User: The target is a GCN5-related N-acetyltransferase from Paenibacillaceae.

Target sequence: MEVVRSTDSSTIARLNKAVHDLHYSLFPEYFKAYNYEEINQFFQKLMADNTSNHYFYLLHESGQALGYILFEIKQYHESAFKKSFKSIYVHQLSIIKESQSKGLGTLLMDKVCEFALEHGIPKIELDYWVNNETAGRFYHKQGFKKYREFLYKDLT

Starting minibinder: MMTYEELYEELYESITSQNNVDKLFELAEEIKEQYPKNELAKELVRAVKSYISDFANYGPRRRISEDELMEVLERLKELLEKMEQ

A model of the two together, with the target as the first chain:
Amino acid sequence: MEVVRSTDSSTIARLNKAVHDLHYSLFPEYFKAYNYEEINQFFQKLMADNTSNHYFYLLHESGQALGYILFEIKQYHESAFKKSFKSIYVHQLSIIKESQSKGLGTLLMDKVCEFALEHGIPKIELDYWVNNETAGRFYHKQGFKKYREFLYKDLT
Amino acid sequence: MMTYEELYEELYESITSQNNVDKLFELAEEIKEQYPKNELAKELVRAVKSYISDFANYGPRRRISEDELMEVLERLKELLEKMEQ
């Protein structure tokens, strides 16, 4: 097992299918069906010219890419209401379907924790869709605690 | 070439419209092309891309609150004003 930084947008876009299909199945009214070319172009534009604080790490087994994690160094600047702070924000974590539930997500998250400590950043943040109970159990076991919620109310 | 006022207006419209992620990438490229060695312009592009990643995983919904959105817009305006100086 090897976890390495990557700029291979085509492989990452292929690996994204697992997590994207899950989101689409849970909220088809909000998410588009998976489109490889659009997602690959999105990642290419995000990575372009080293003008972002985004990091992609691939997990490999015997040369085969099995998953990835996307995170960002977030700097929150002081405002009238809030102090400044810095955190690692995990945007996406995806493992191919046949390799799920084998502890591979932990290997990717361990890389993020290592990265955060190396950069002197003592906080990792993320969010997940509440109906994704597997993600909820995984993040709880990783030591994440809830600190905010987003709510909606239908009027029809 | 876009003026700083025109850049802010385009960013503001693209951010407050939940459907304009593609336009935000276009504006980021225009900023890079117009100011390729300006460190404040690089920071502006990073802020735009940070907002894009907050939006891209949620469809039409934002990860951030209205107050946080206004803080993003204030930061972008501040960076643009500093670039003008």

All structures and outcomes here come from prediction, not measurement.

What does S53→G in the binder's helix 3 do?

Expert: It ranks worse than the starting design, which remains the template. Binder S53 hydrogen-bonds to target H54, E72 and H91 and rests against both histidines. Glycine only grazes this pocket and the pose shifts, probably because the hydroxyl helps hold the helix in place.

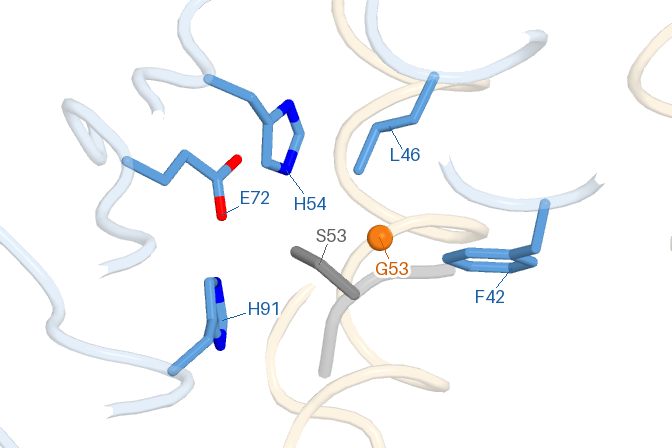
S53→G beside target F42, L46, H54, E72 and H91, with the old side chain gray, the new orange and target residues blue. Only one of the repeated predictions is pictured each time, with dashes for its possible hydrogen bonds; the text goes by what most predictions agree on, which may be fewer bonds.

User: And S53→T at the same position?

Expert: This swap is computed to be favorable and enters the template. Threonine keeps serine's hydrogen bonds and also meets target L46. Its extra methyl group likely suits a pocket that is partly polar and partly hydrophobic.

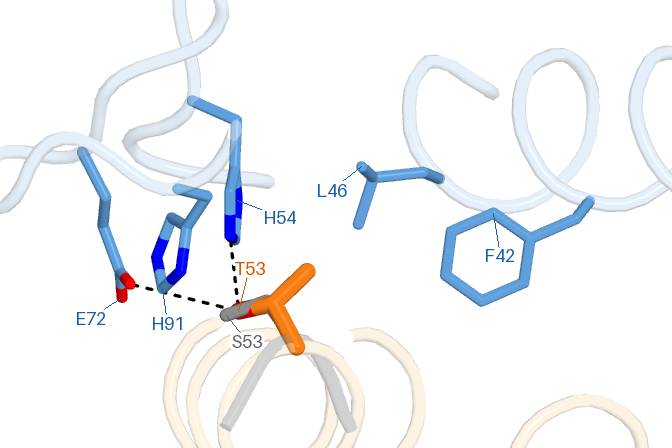
S53→T among target F42, L46, H54, E72 and H91.

User: What about F25→V/R63→V, in helix 2 and the loop after helix 3?

Expert: The variant is expected to be a much weaker binder. Binder F25 lies against target F42, K45 and L46, while binder R63 hydrogen-bonds to target Y89 and forms a salt bridge with D127. Neither short valine holds a steady contact, and the pose moves. Either loss could explain the drop.

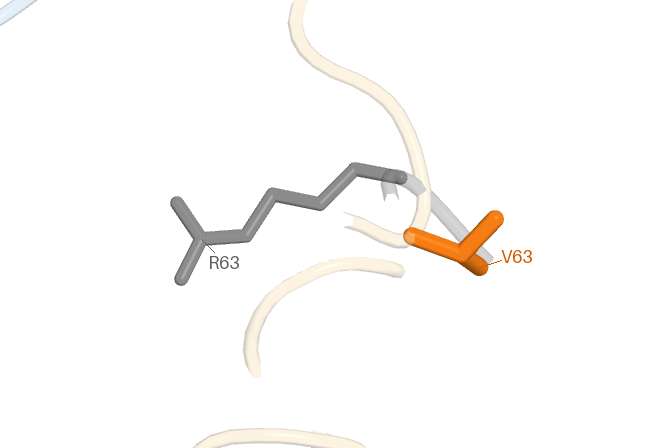
R63→V, with the old binder laid onto the new pose and no target residue close enough to draw.

User: How does S14→A/K32→F, in helices 1 and 2, fare?

Expert: It ranks better, and both swaps join the template. Binder K32 touches target D49, whereas the broad phenylalanine ring covers T51 too. Binder Y58 also moves from target D127 to N16, V19 and H20. Position 14 has no lasting target contact, but alanine may stabilize its helix, so neither swap gets sole credit.

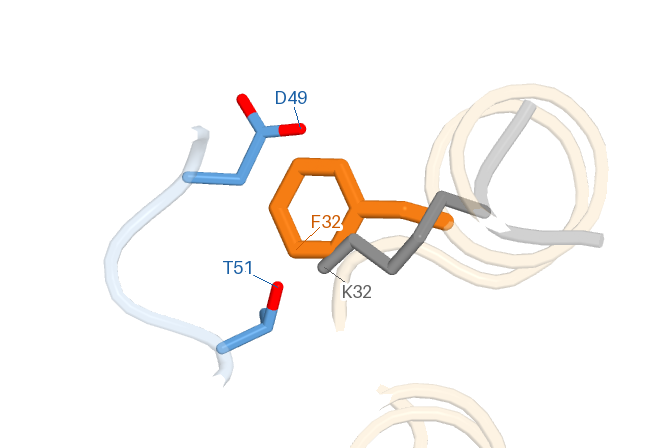
K32→F beside target D49 and T51.

User: What about V45→S/G59→K/R61→I, in helix 3 and the following loop?

Expert: By the score, it is far inferior. Serine keeps valine's contact with target T51 and adds a hydrogen bond. Lysine reaches target Y89 where glycine made only glancing contacts, and isoleucine replaces arginine against target Y30. However, binder R63 loses its packing with target Y89 and its bond to H91, suggesting a disturbed loop.

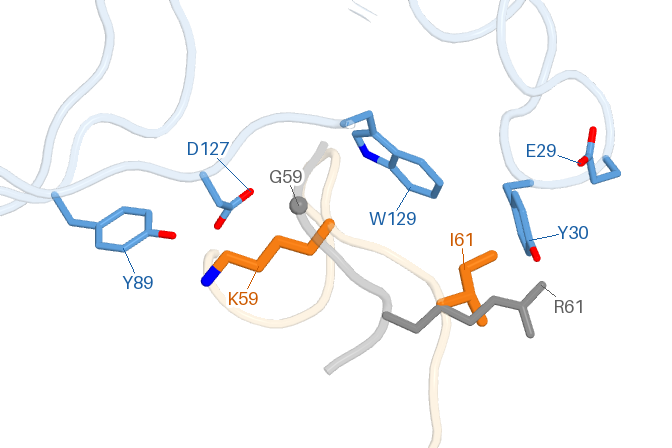
G59→K/R61→I near target E29, Y30, Y89, D127 and W129.

User: And F25→Y/K49→M, in helices 2 and 3?

Expert: This pair is computed to be strongly unfavorable. Binder K49 hydrogen-bonds to target T51 and the backbone of K45, L46 and A48. Methionine lacks the amine for those bonds and only touches target L46, a contact that position 25 loses as tyrosine. The missing bonds are a plausible cause, though the swaps are not separated.

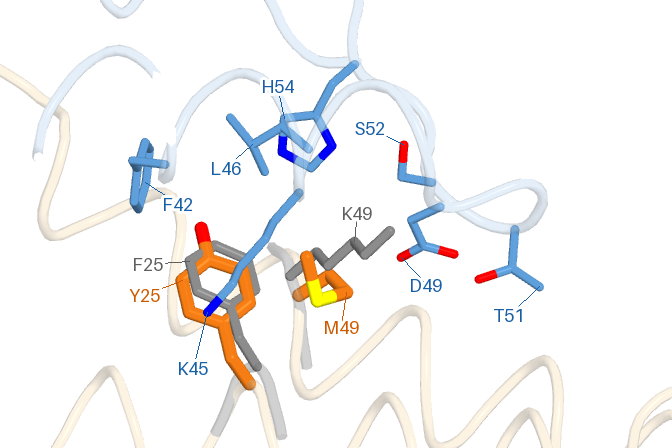
F25→Y/K49→M near target F42, K45, L46 and T51.

User: What happens with F32→A/Y58→R/R75→K, spanning helix 2, the loop and helix 4?

Expert: It ranks worse. Alanine gives up most of the ring's contact with target D49 and T51. Binder Y58's broad contacts, including target V19, H20, H23 and F31, give way to an arginine salt bridge with target D127. Binder R63 loses its own bridge there, so the arginines may compete. Lysine at 75 touches target H77 more fully than arginine does.

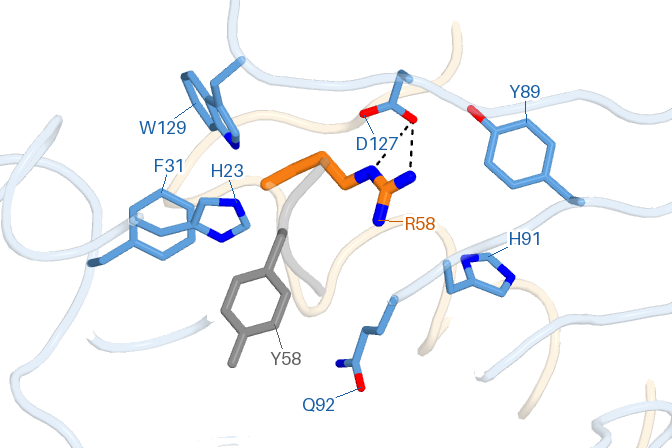
Y58→R near target H23, F31, Q92, D127 and W129.

User: What about G59→V alone, in the loop?

Expert: A much weaker binder is expected. Glycine skims target F31, D127 and W129. Valine settles against D127, but binder K49 and R63 lose hydrogen bonds to target T51 and H91, respectively. As the lysine variant also suggests, the loop may need glycine's small size or backbone freedom here.

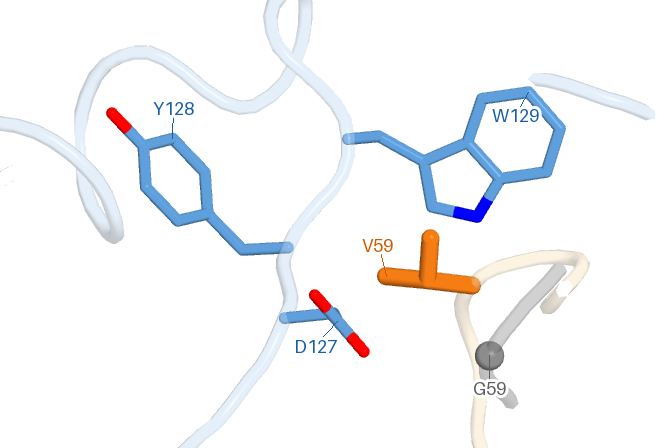
G59→V beside target D127, Y128 and W129.

User: How about V45→S/T53→S/E71→L, in helices 3 and 4?

Expert: It ranks far worse. Binder position 45 lets go of target T51, position 53 loses target L46 and its bond to E72, and leucine cannot keep glutamate's hydrogen bond to target S79. The result fits the earlier preference for threonine at 53, but each swap may contribute.

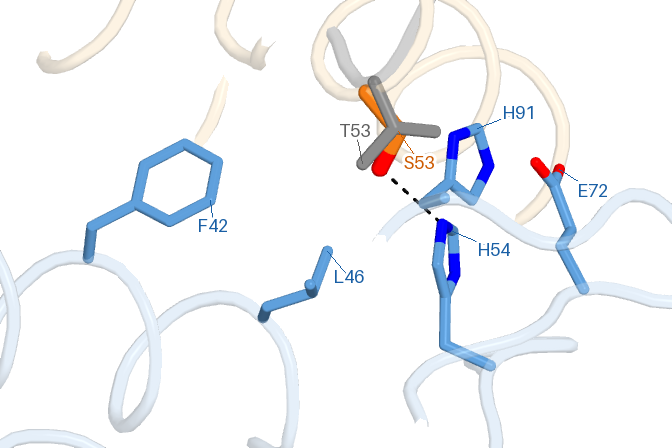
T53→S among target F42, L46, H54, E72 and H91.

User: And I15→M in helix 1?

Expert: It ranks about the same, so the template keeps isoleucine. Neither side chain steadily contacts the target. Binder Y58 loses target N16, V19 and H20, which suggests those contacts are dispensable.

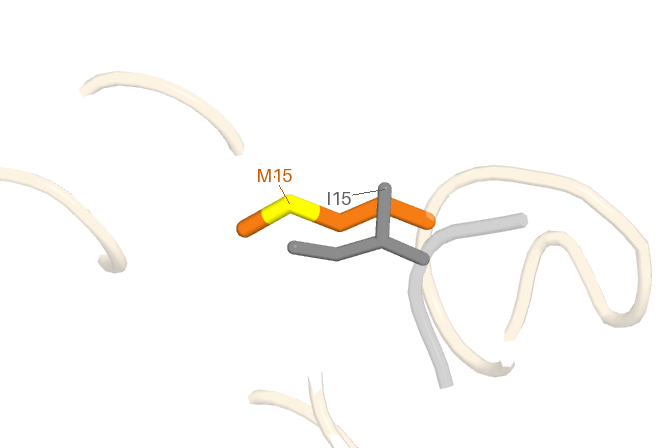
I15→M, with no target residue close enough to draw.

User: What does L7→I/N57→L/P60→G, in helix 1 and the loop, do?

Expert: It is superior by the score and becomes the template. Binder N57 hydrogen-bonds to target H91; leucine instead nestles against F42, H91 and Q92, plausibly extending the hydrophobic contact. Glycine gives up proline's contact with target F150 but may relax the loop, where binder Y58 and R63 now bond to target H91 and Y89, respectively. Position 7 stays off the interface. The individual contributions are unresolved.

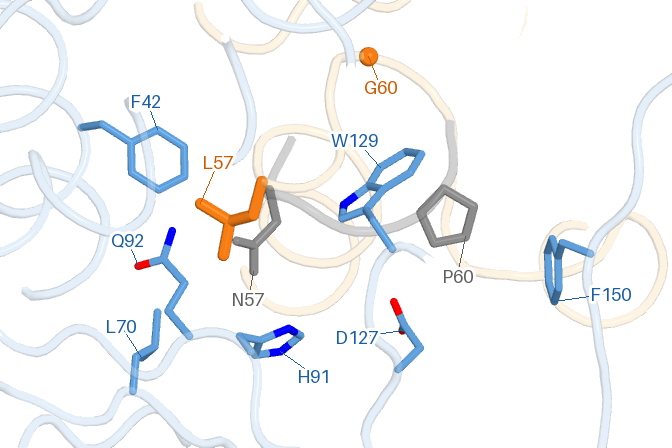
N57→L/P60→G near target F42, H91, Q92 and F150.

User: What about F32→I/K49→D/S50→D, in helices 2 and 3?

Expert: It is computed to be highly unfavorable. No reliable pose emerges, so the new contacts are unknown. In the template, binder F32 covers target D49 and T51, binder K49 bonds to the target backbone, and binder S50 bonds to target E72 and K74. The aspartates would remove lysine's hydrogen-bond donor and might repel target E72.

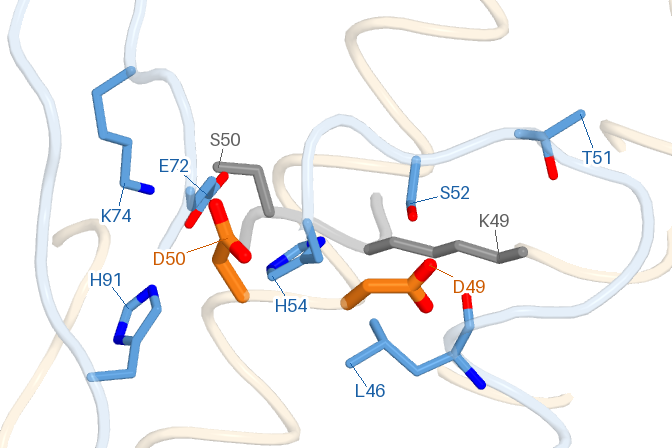
K49→D/S50→D, laid onto the earlier design's pose, near target L46, T51, E72 and K74.

User: And T53→V/R61→F, in helix 3 and the loop?

Expert: This variant is expected to be a weaker binder. Valine matches threonine's shape and packing but loses the hydrogen bonds to target H54 and E72. Phenylalanine retains arginine's contact with target Y30 and adds W129. A need for the hydroxyl fits every variant at 53, although the loop swap may matter too.

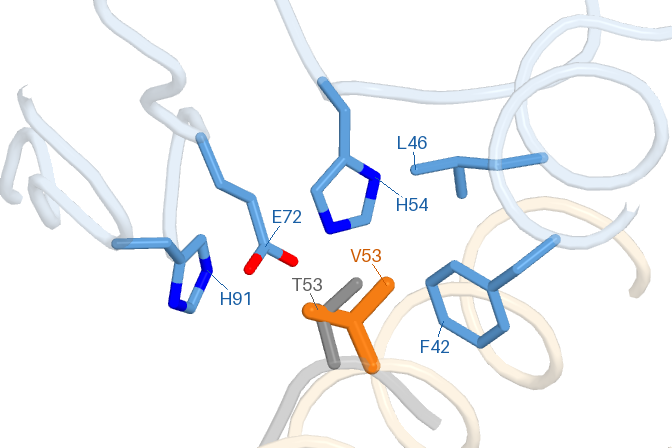
T53→V among target F42, L46, H54, E72 and H91.

User: How does E68→T in helix 4 fare?

Expert: It ranks far worse. Binder E68 forms a salt bridge with target R148, while the shorter, neutral threonine finds no steady partner. That charge pair probably anchors helix 4.

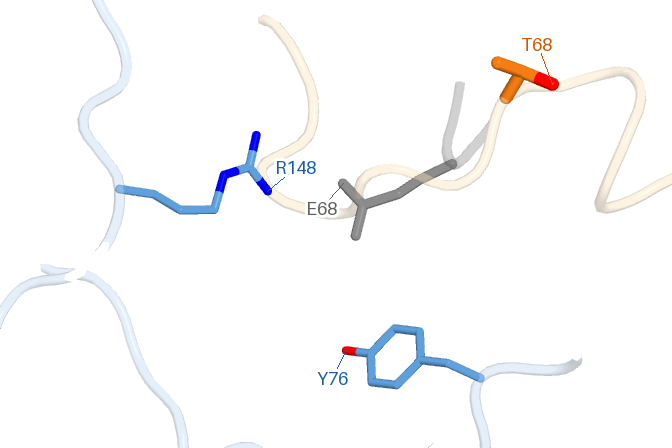
E68→T near target Y76 and R148.

User: What about S50→M in helix 3?

Expert: It is markedly inferior by the score, and the binder cannot be placed with confidence. Serine hydrogen-bonds to target E72 and K74. Methionine lacks the hydroxyl and is probably too bulky; together with the aspartate variant, this suggests a site for a small, neutral, polar residue.

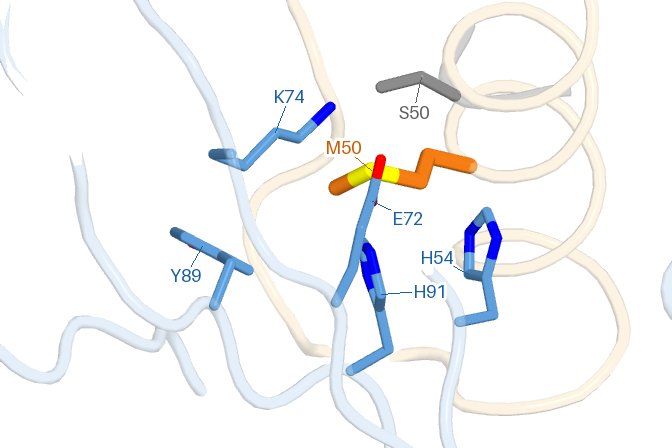
S50→M, laid onto the earlier design's pose, near target H54, E72, K74, Y89 and H91.

User: And Y58→P/R61→F/I64→V, all in the loop?

Expert: The combination is computed to be very unfavorable. Proline trades tyrosine's hydrogen bond to target H91 for contacts with H23, F31 and W129. Phenylalanine again adds target W129 to Y30, and valine loses isoleucine's faint contact with target F150. Binder T53 and L57 also lose some packing, perhaps because proline constrains the loop, but the contacts do not clearly explain so large a drop.

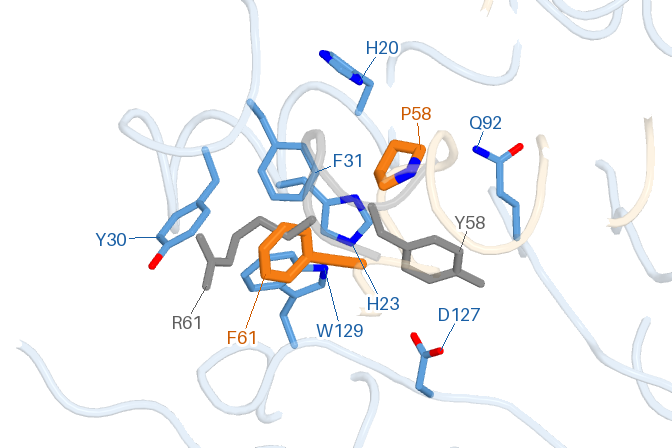
Y58→P/R61→F near target H23, Y30, F31 and W129.

User: Which design is best overall, and what does this target want from a binder?

Expert: The best carries L7→I/S14→A/K32→F/S53→T/N57→L/P60→G. It ranks far better than the start, and its interface is predicted with confidence.

Its sequence: MMTYEEIYEELYEAITSQNNVDKLFELAEEIFEQYPKNELAKELVRAVKSYITDFALYGGRRRISEDELMEVLERLKELLEKMEQ

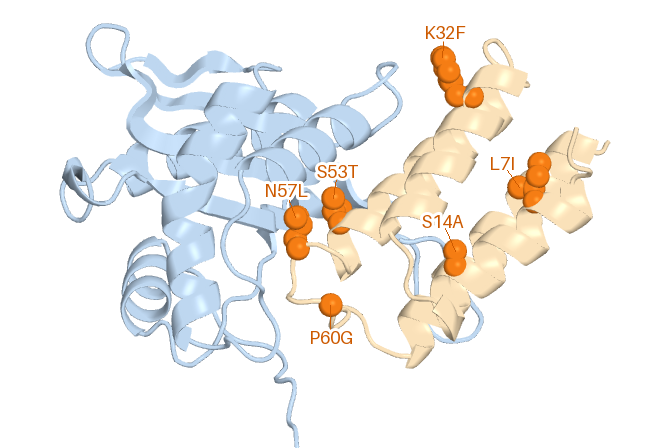
The final complex, with the target pale blue, the binder pale orange and side chains that differ from the start as orange spheres.

The predictions favor an interface built around binder helix 3: lysine at 49 to bond with the target backbone, a small hydroxyl at 50 for target E72 and K74, and threonine at 53, offering a hydroxyl to target H54 and E72 and a methyl to L46. On helix 4, they favor glutamate at 68 opposite target R148.

Less certainly, since the evidence comes from combined swaps, they favor phenylalanine at 25 and leucine at 57 around target F42, phenylalanine at 32 over target D49 and T51, and arginine at 63 facing target D127.

They argue against bulk or negative charge at binder position 50, losing the amine at 49 or the hydroxyl at 53, enlarging G59, and breaking the salt bridge at 68.